Side-chain swaps in a minibinder directed at a Eubacteriales acetyltransferase

The site on this acetyltransferase from Eubacteriales posed a problem of mixed chemistry. Small hydrophobic side chains lay among amides, acids and aromatic rings, so a binder had to cover nonpolar surface without depriving polar groups of hydrogen-bonding partners. All structures and binding changes described here were predicted computationally, and none was confirmed by measurement.

Target sequence: MQLRQANKTDVSQLINMRLAYLAEDYDGLTEEQTDTIRVQLLDYFGKHLNRDLFVYVCEDNAVIVSTVFLLISEKPANPSFLTGLTGTIMNVYTLPHYRKRGIAGNLIRMAIQDAKSKKLSYIDLKATQAASSLYRKLGFAPDESKYLSMRYYINID

Starting 66-residue minibinder: MKELLKEIVELLAELKKNKDFLHFAMVLADIIKSIEENGEISEKDLKRFKTIAKTYKEYKKEEAKQ

The binder met the target mainly through its second and third helices. Each mutant was built on, and compared with, the best design so far, termed the working design. Swapped positions belong to the binder, and the residues they contacted belong to the target.

1. Had Phe21Thr/Phe24Met/Arg48Thr been adopted, predicted binding would have been severely compromised. Phe24 had rested on target Val63 and Leu95, and Arg48 had hydrogen-bonded to the Ala62 backbone, while Phe21 had no stable partner. The mutant could not be placed reliably, and no single swap could be blamed.

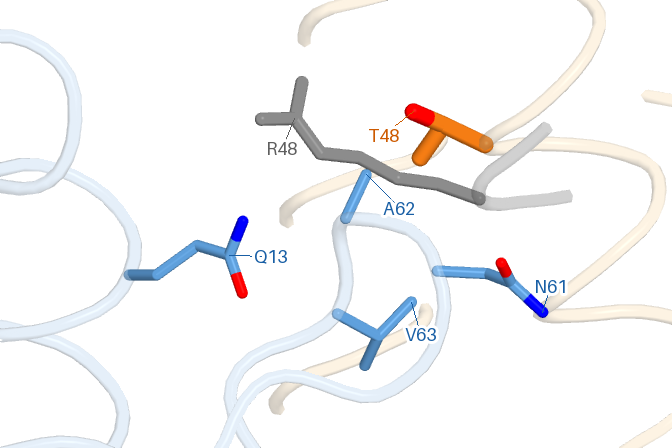
Arg48Thr near target Gln13, Asn61, Ala62 and Val63, with the old side chain gray, the new one orange and target residues blue. Throughout, dashed lines are the polar contacts of just the one model drawn; only those that persist from model to model count as bonds in the text.

2. According to the prediction, Lys2Ser bound far better than the working design, and it was carried forward. Neither residue at this first-helix position made lasting contact with the target, so the interface offered no explanation.

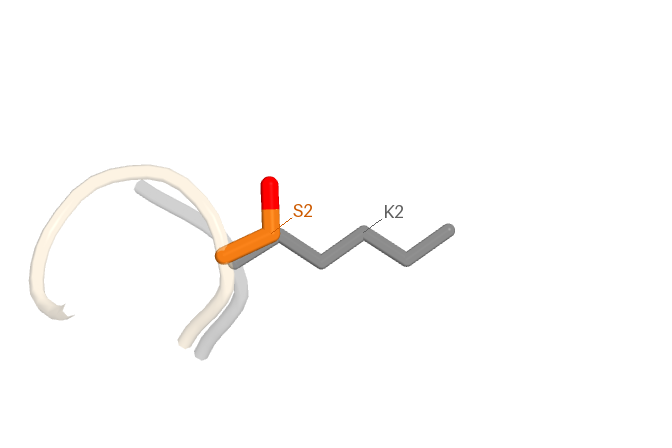
Lys2Ser, with no target residue near enough to be drawn.

3. In the computational screen, Lys47Arg left binding essentially unchanged, and lysine stayed. On the third helix, lysine had lain against target Asn61, whereas arginine, of the same charge, only grazed Asn61 and Ala62.

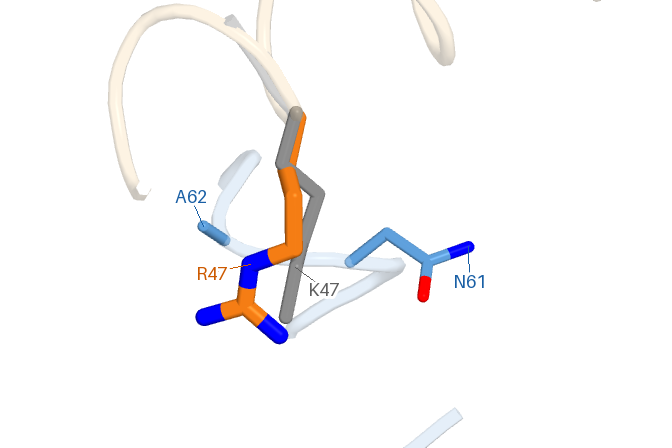
Lys47Arg beside target Asn61 and Ala62.

4. The His23Arg/Met26Thr/Lys44Asp mutant looked like a far weaker binder in the model. On the second helix, His23 had lain among target Gln13, Asn16, Met17 and Leu95 and hydrogen-bonded to the Ile64 backbone, while Met26 covered Asn16, Leu19 and Ala20. Lys44 had only brushed Ala62. Crowding by arginine or the shorter reach of threonine may have contributed, but no dependable complex emerged to show it.

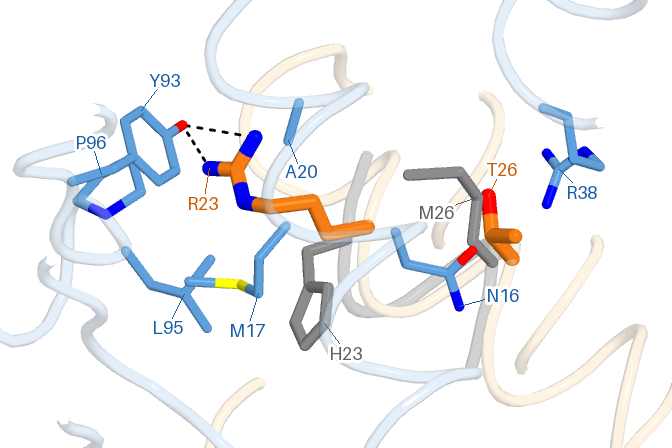
His23Arg/Met26Thr with target Asn16, Met17, Ala20, Arg38, Tyr93, Leu95 and Pro96.

5. With Asp30Phe, binding was expected to be greatly impaired. The second-helix aspartate had hydrogen-bonded to target Ser12 and Asn16, whereas phenylalanine merely leaned on Ser12. Nonpolar contact was apparently a poor substitute for those bonds.

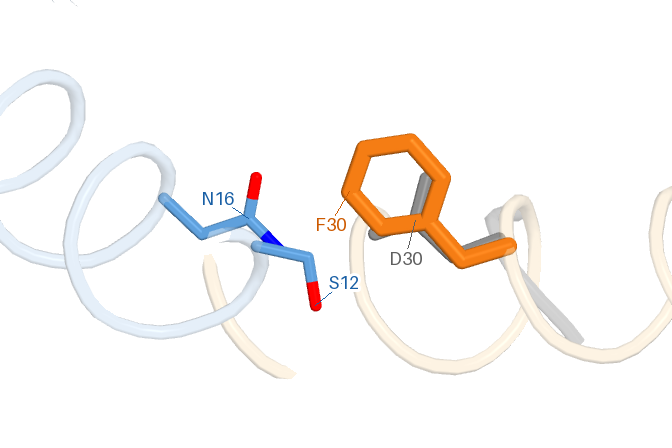
Asp30Phe beside target Ser12 and Asn16.

6. The prediction placed Tyr59His far below the working design. The third-helix tyrosine had scarcely reached target His97, and histidine packed against it more fully, so the contacts did not account for the decline.

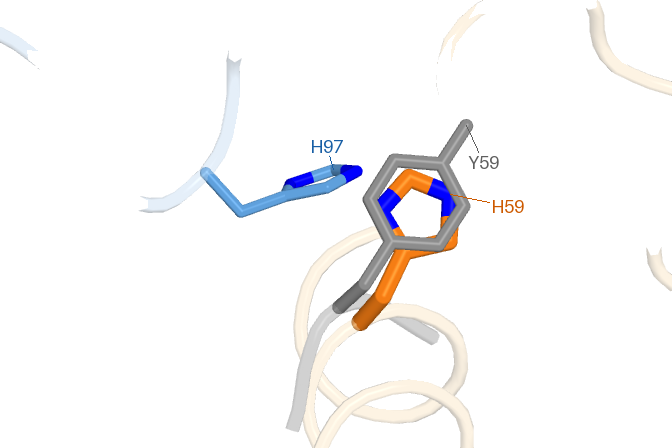
Tyr59His beside target His97.

7. The screen predicted that Lys44Phe would weaken binding. Both side chains only skimmed target Ala62, leaving the ring little to cover. Binder Lys47 gained contact with Ala62 and binder Thr51 a hydrogen bond to the Asn61 backbone, but these evidently did not compensate.

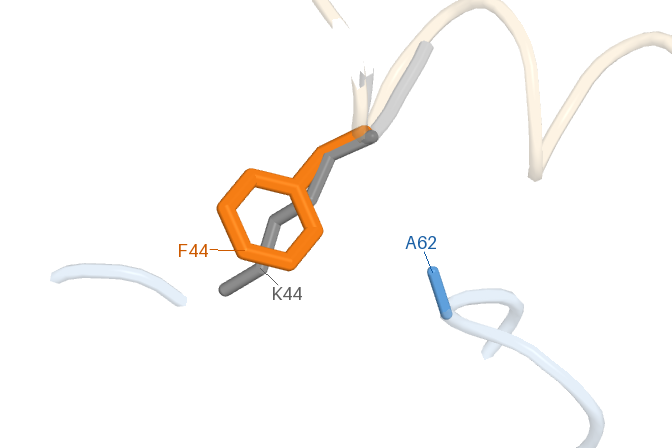
Lys44Phe beside target Ala62.

8. Leu22Ile appeared to be a much poorer binder in the model. Leucine had lightly touched target Leu19, Ala20 and Ala23; isoleucine settled on Ala20, and binder Thr55 gained packing on Tyr98. These contacts did not explain the loss, although a β-branched residue may have suited the second helix less well.

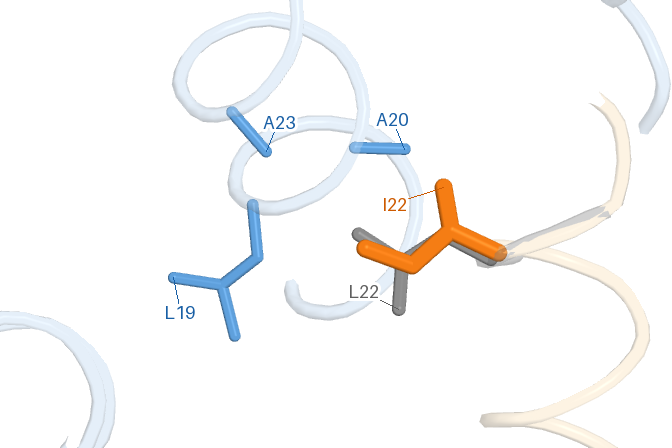
Leu22Ile near target Leu19, Ala20 and Ala23.

9. Had Lys44Arg been kept, predicted binding would have suffered greatly. Arginine pressed on target Ala62, which lysine had only brushed, and formed a salt bridge with Glu59, but it also approached the positive Arg4. Binder Val27 lost its contact with Gln13. Repulsion and that loss may have outweighed the new ion pair.

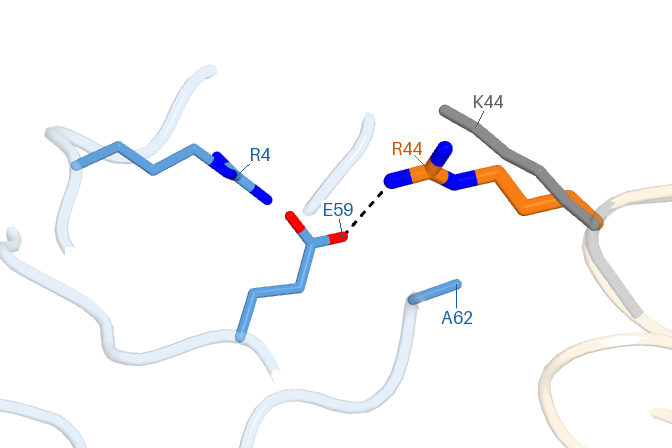
Lys44Arg among target Arg4, Glu59 and Ala62.

10. By prediction, Leu22Val/His23Gly/Thr51Tyr bound much less well than the working design. Tyr51 kept threonine's packing on target Asp60, Asn61 and Val63 and added hydrogen bonds to Asp60 and Tyr98, while Val22 remained marginal. Glycine, however, reduced the broad contacts of His23 to a trace on Leu95. Binder Val27 also left Gln13, and binder Thr55 lost its hydrogen bond to Tyr98. Emptying position 23 was a plausible cause, though it was not tested alone.

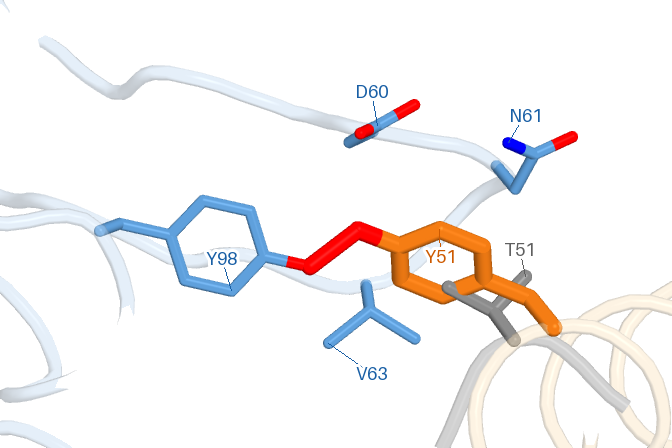
Thr51Tyr with target Asp60, Asn61, Val63 and Tyr98.

11. In the screen, Asp20Ser/Phe24Asn/Glu58Arg was predicted to weaken binding sharply. In the binder loop, Ser20 kept contact with target Pro96 and added His97, but Asn24 retained little of the ring's hold on Val63 and Leu95. Arg58 brought positive charge near target Arg101, where glutamate had made no steady contact. Binder His23 also lost its packing on Gln13 and its bond to the Ile64 backbone. Repulsion and the disturbance of His23 could each have contributed.

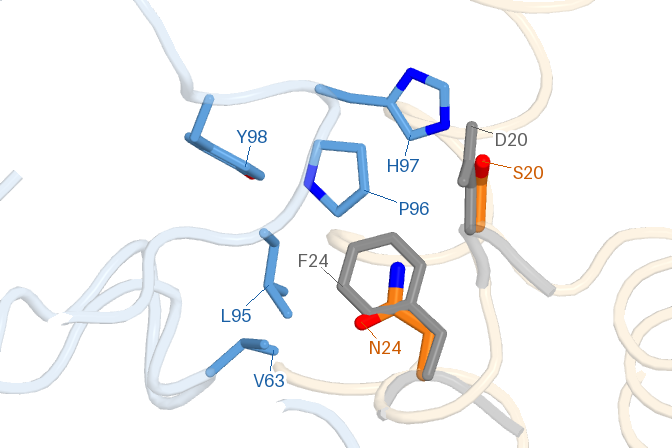
Phe24Asn/Asp20Ser with target Val63, Leu95, Pro96, His97 and Tyr98.

12. The Val27His/Thr51His/Thr55Ser mutant looked far worse than the working design in the computation. Val27 had contacted target Gln13, Thr51 had covered Asp60, Asn61 and Val63, and Thr55 had met His97 and hydrogen-bonded to Tyr98. The histidines may have been too bulky, but the mutant's placement was too uncertain to tell.

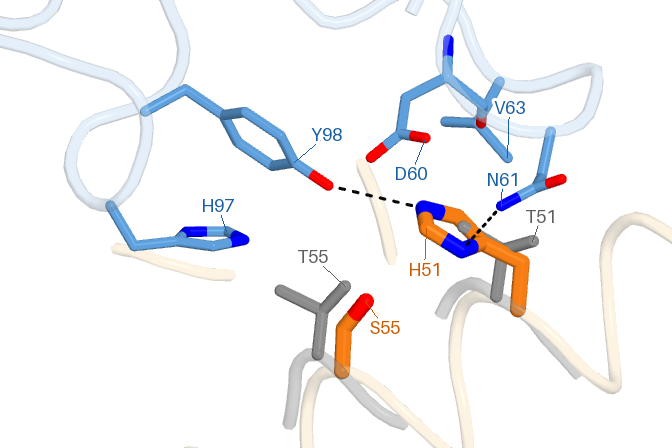
Thr51His/Thr55Ser with target Asp60, Asn61, Val63, His97 and Tyr98.

13. With Phe24Gln, binding was expected to improve, and this mutant became the working design. Glutamine gave up the packing on target Val63 and barely reached Leu95, but neighbouring binder His23 gained a hydrogen bond to Gln13. The ring was therefore dispensable, and the benefit may have come through His23. Methionine and asparagine had been tried here only alongside other swaps.

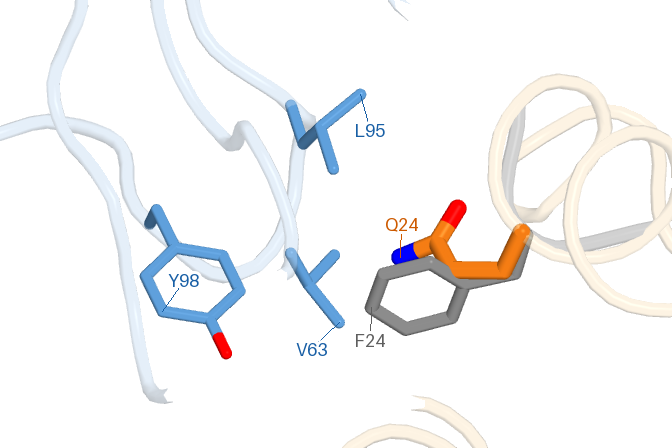
Phe24Gln near target Val63, Leu95 and Tyr98.

14. According to the prediction, Ile52Lys bound far worse than the working design. On the third helix, isoleucine had made a hydrophobic contact with target Val63. The mutant gave no trustworthy pose, perhaps because a charged group was costly to bury against that valine.

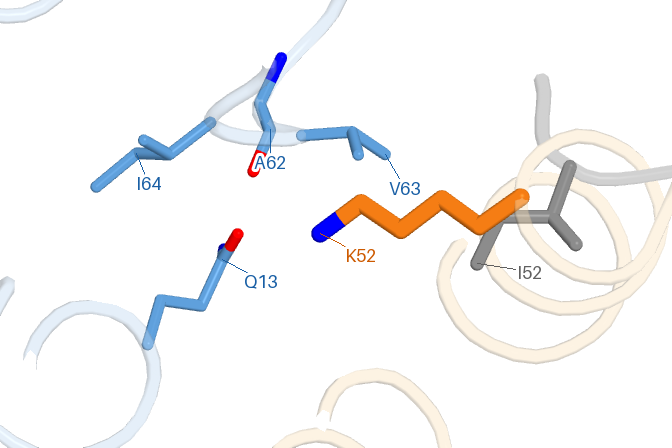
Ile52Lys, overlaid on the earlier design's pose, with target Gln13, Ala62, Val63 and Ile64.

15. The screen predicted stronger binding for Asp20Glu/His23Met/Arg48Ala, which became the working design. The longer Glu20 kept target Pro96 and reached His97, hydrogen-bonding to it. Met23 gave up histidine's hydrogen bonds but preserved its packing and added Ala20. Ala48 still touched Ala62, without arginine's backbone bond or Val63 contact. Elsewhere on the binder, Met26 gained packing on Ala20, Lys47 did so on Ala62, and Lys44 bonded to the Thr9 backbone. Closer fit may have repaid the lost bonds, but the credit could not be divided among the swaps.

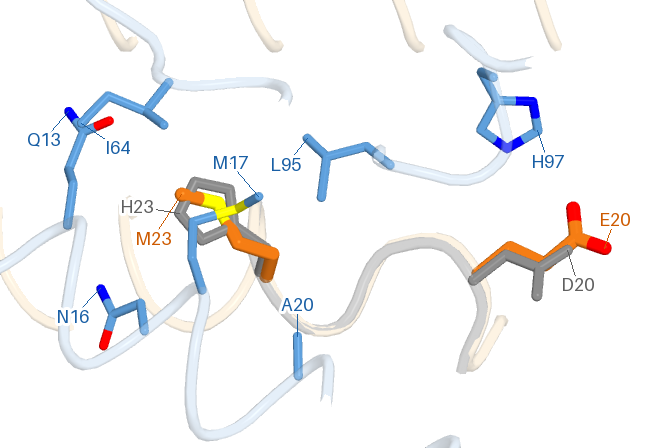
His23Met/Asp20Glu with target Gln13, Asn16, Met17, Ala20, Ile64, Leu95 and His97.

16. In the model, Leu22Phe/Asp30Tyr/Thr55Glu looked like a much weaker binder. Leu22 had lightly touched target Ala20 and Ala23, Asp30 had hydrogen-bonded to Asn16, and Thr55 to Tyr98. No reliable complex was obtained. A ring at position 30 had already fared badly alone, although the other swaps may have shared the blame.

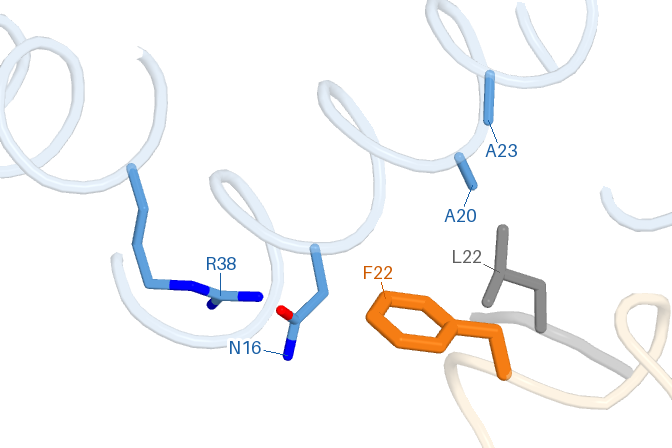
Leu22Phe near target Asn16, Ala20, Ala23 and Arg38.

17. Had Glu20Lys been adopted, predicted binding would have been compromised. Lysine kept target Pro96 but lost both the packing and the hydrogen bond to His97. Binder Phe21 and Tyr59 also left His97, although binder Thr55 gained it. This suggested that the glutamate helped to secure the target's loop.

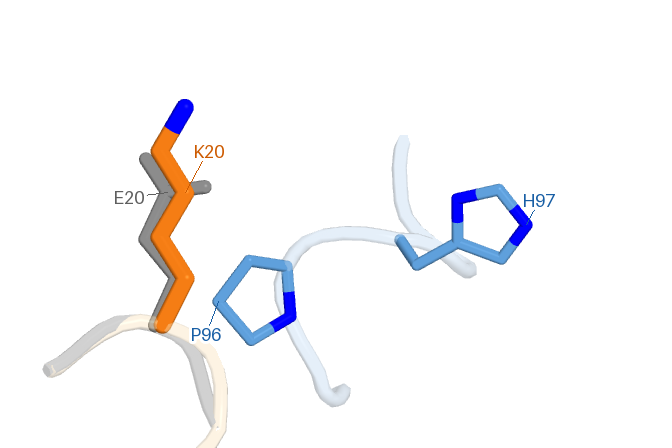
Glu20Lys beside target Pro96 and His97.

The best design overall was mutant 15, which carried Lys2Ser/Asp20Glu/His23Met/Phe24Gln/Arg48Ala. It was predicted to bind far better than the starting design, with a confidently modelled interface.

Final sequence: MSELLKEIVELLAELKKNKEFLMQAMVLADIIKSIEENGEISEKDLKAFKTIAKTYKEYKKEEAKQ

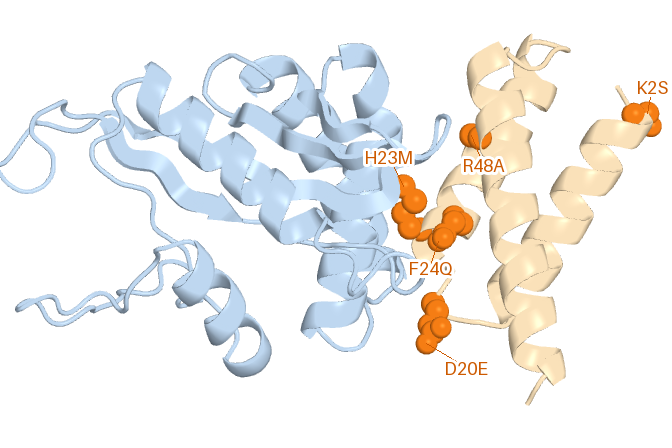
The final complex, with the target pale blue, the binder pale orange and side chains that differ from the start as orange spheres.

The predictions favored an interface centred on binder position 23, with a sizeable uncharged side chain such as methionine spanning target Gln13, Asn16, Met17, Ala20 and Leu95, flanked by binder Met26 and Val27. Against target Val63 they favored hydrophobic Ile52, accompanied by Thr51, with Lys47 and Ala48 covering the Asn61–Ala62 loop. Around this core, the preferred binder residues offered hydrogen bonds: Asp30 to target Asn16, Glu20 to His97, Thr55 to Tyr98 and Lys44 to the Thr9 backbone. Several of these preferences rested only on combined swaps. Binder Gln24, Leu22, Tyr59 and Ser2 were also favored, for reasons their own contacts did not reveal.

The predictions disfavored aromatic rings at binder positions 30 and 44, lysine at 20 or 52 and, less certainly, positive charge brought close to target Arg4 or Arg101. Added contact alone was a poor guide, since several mutants gained it and were still predicted to bind less well.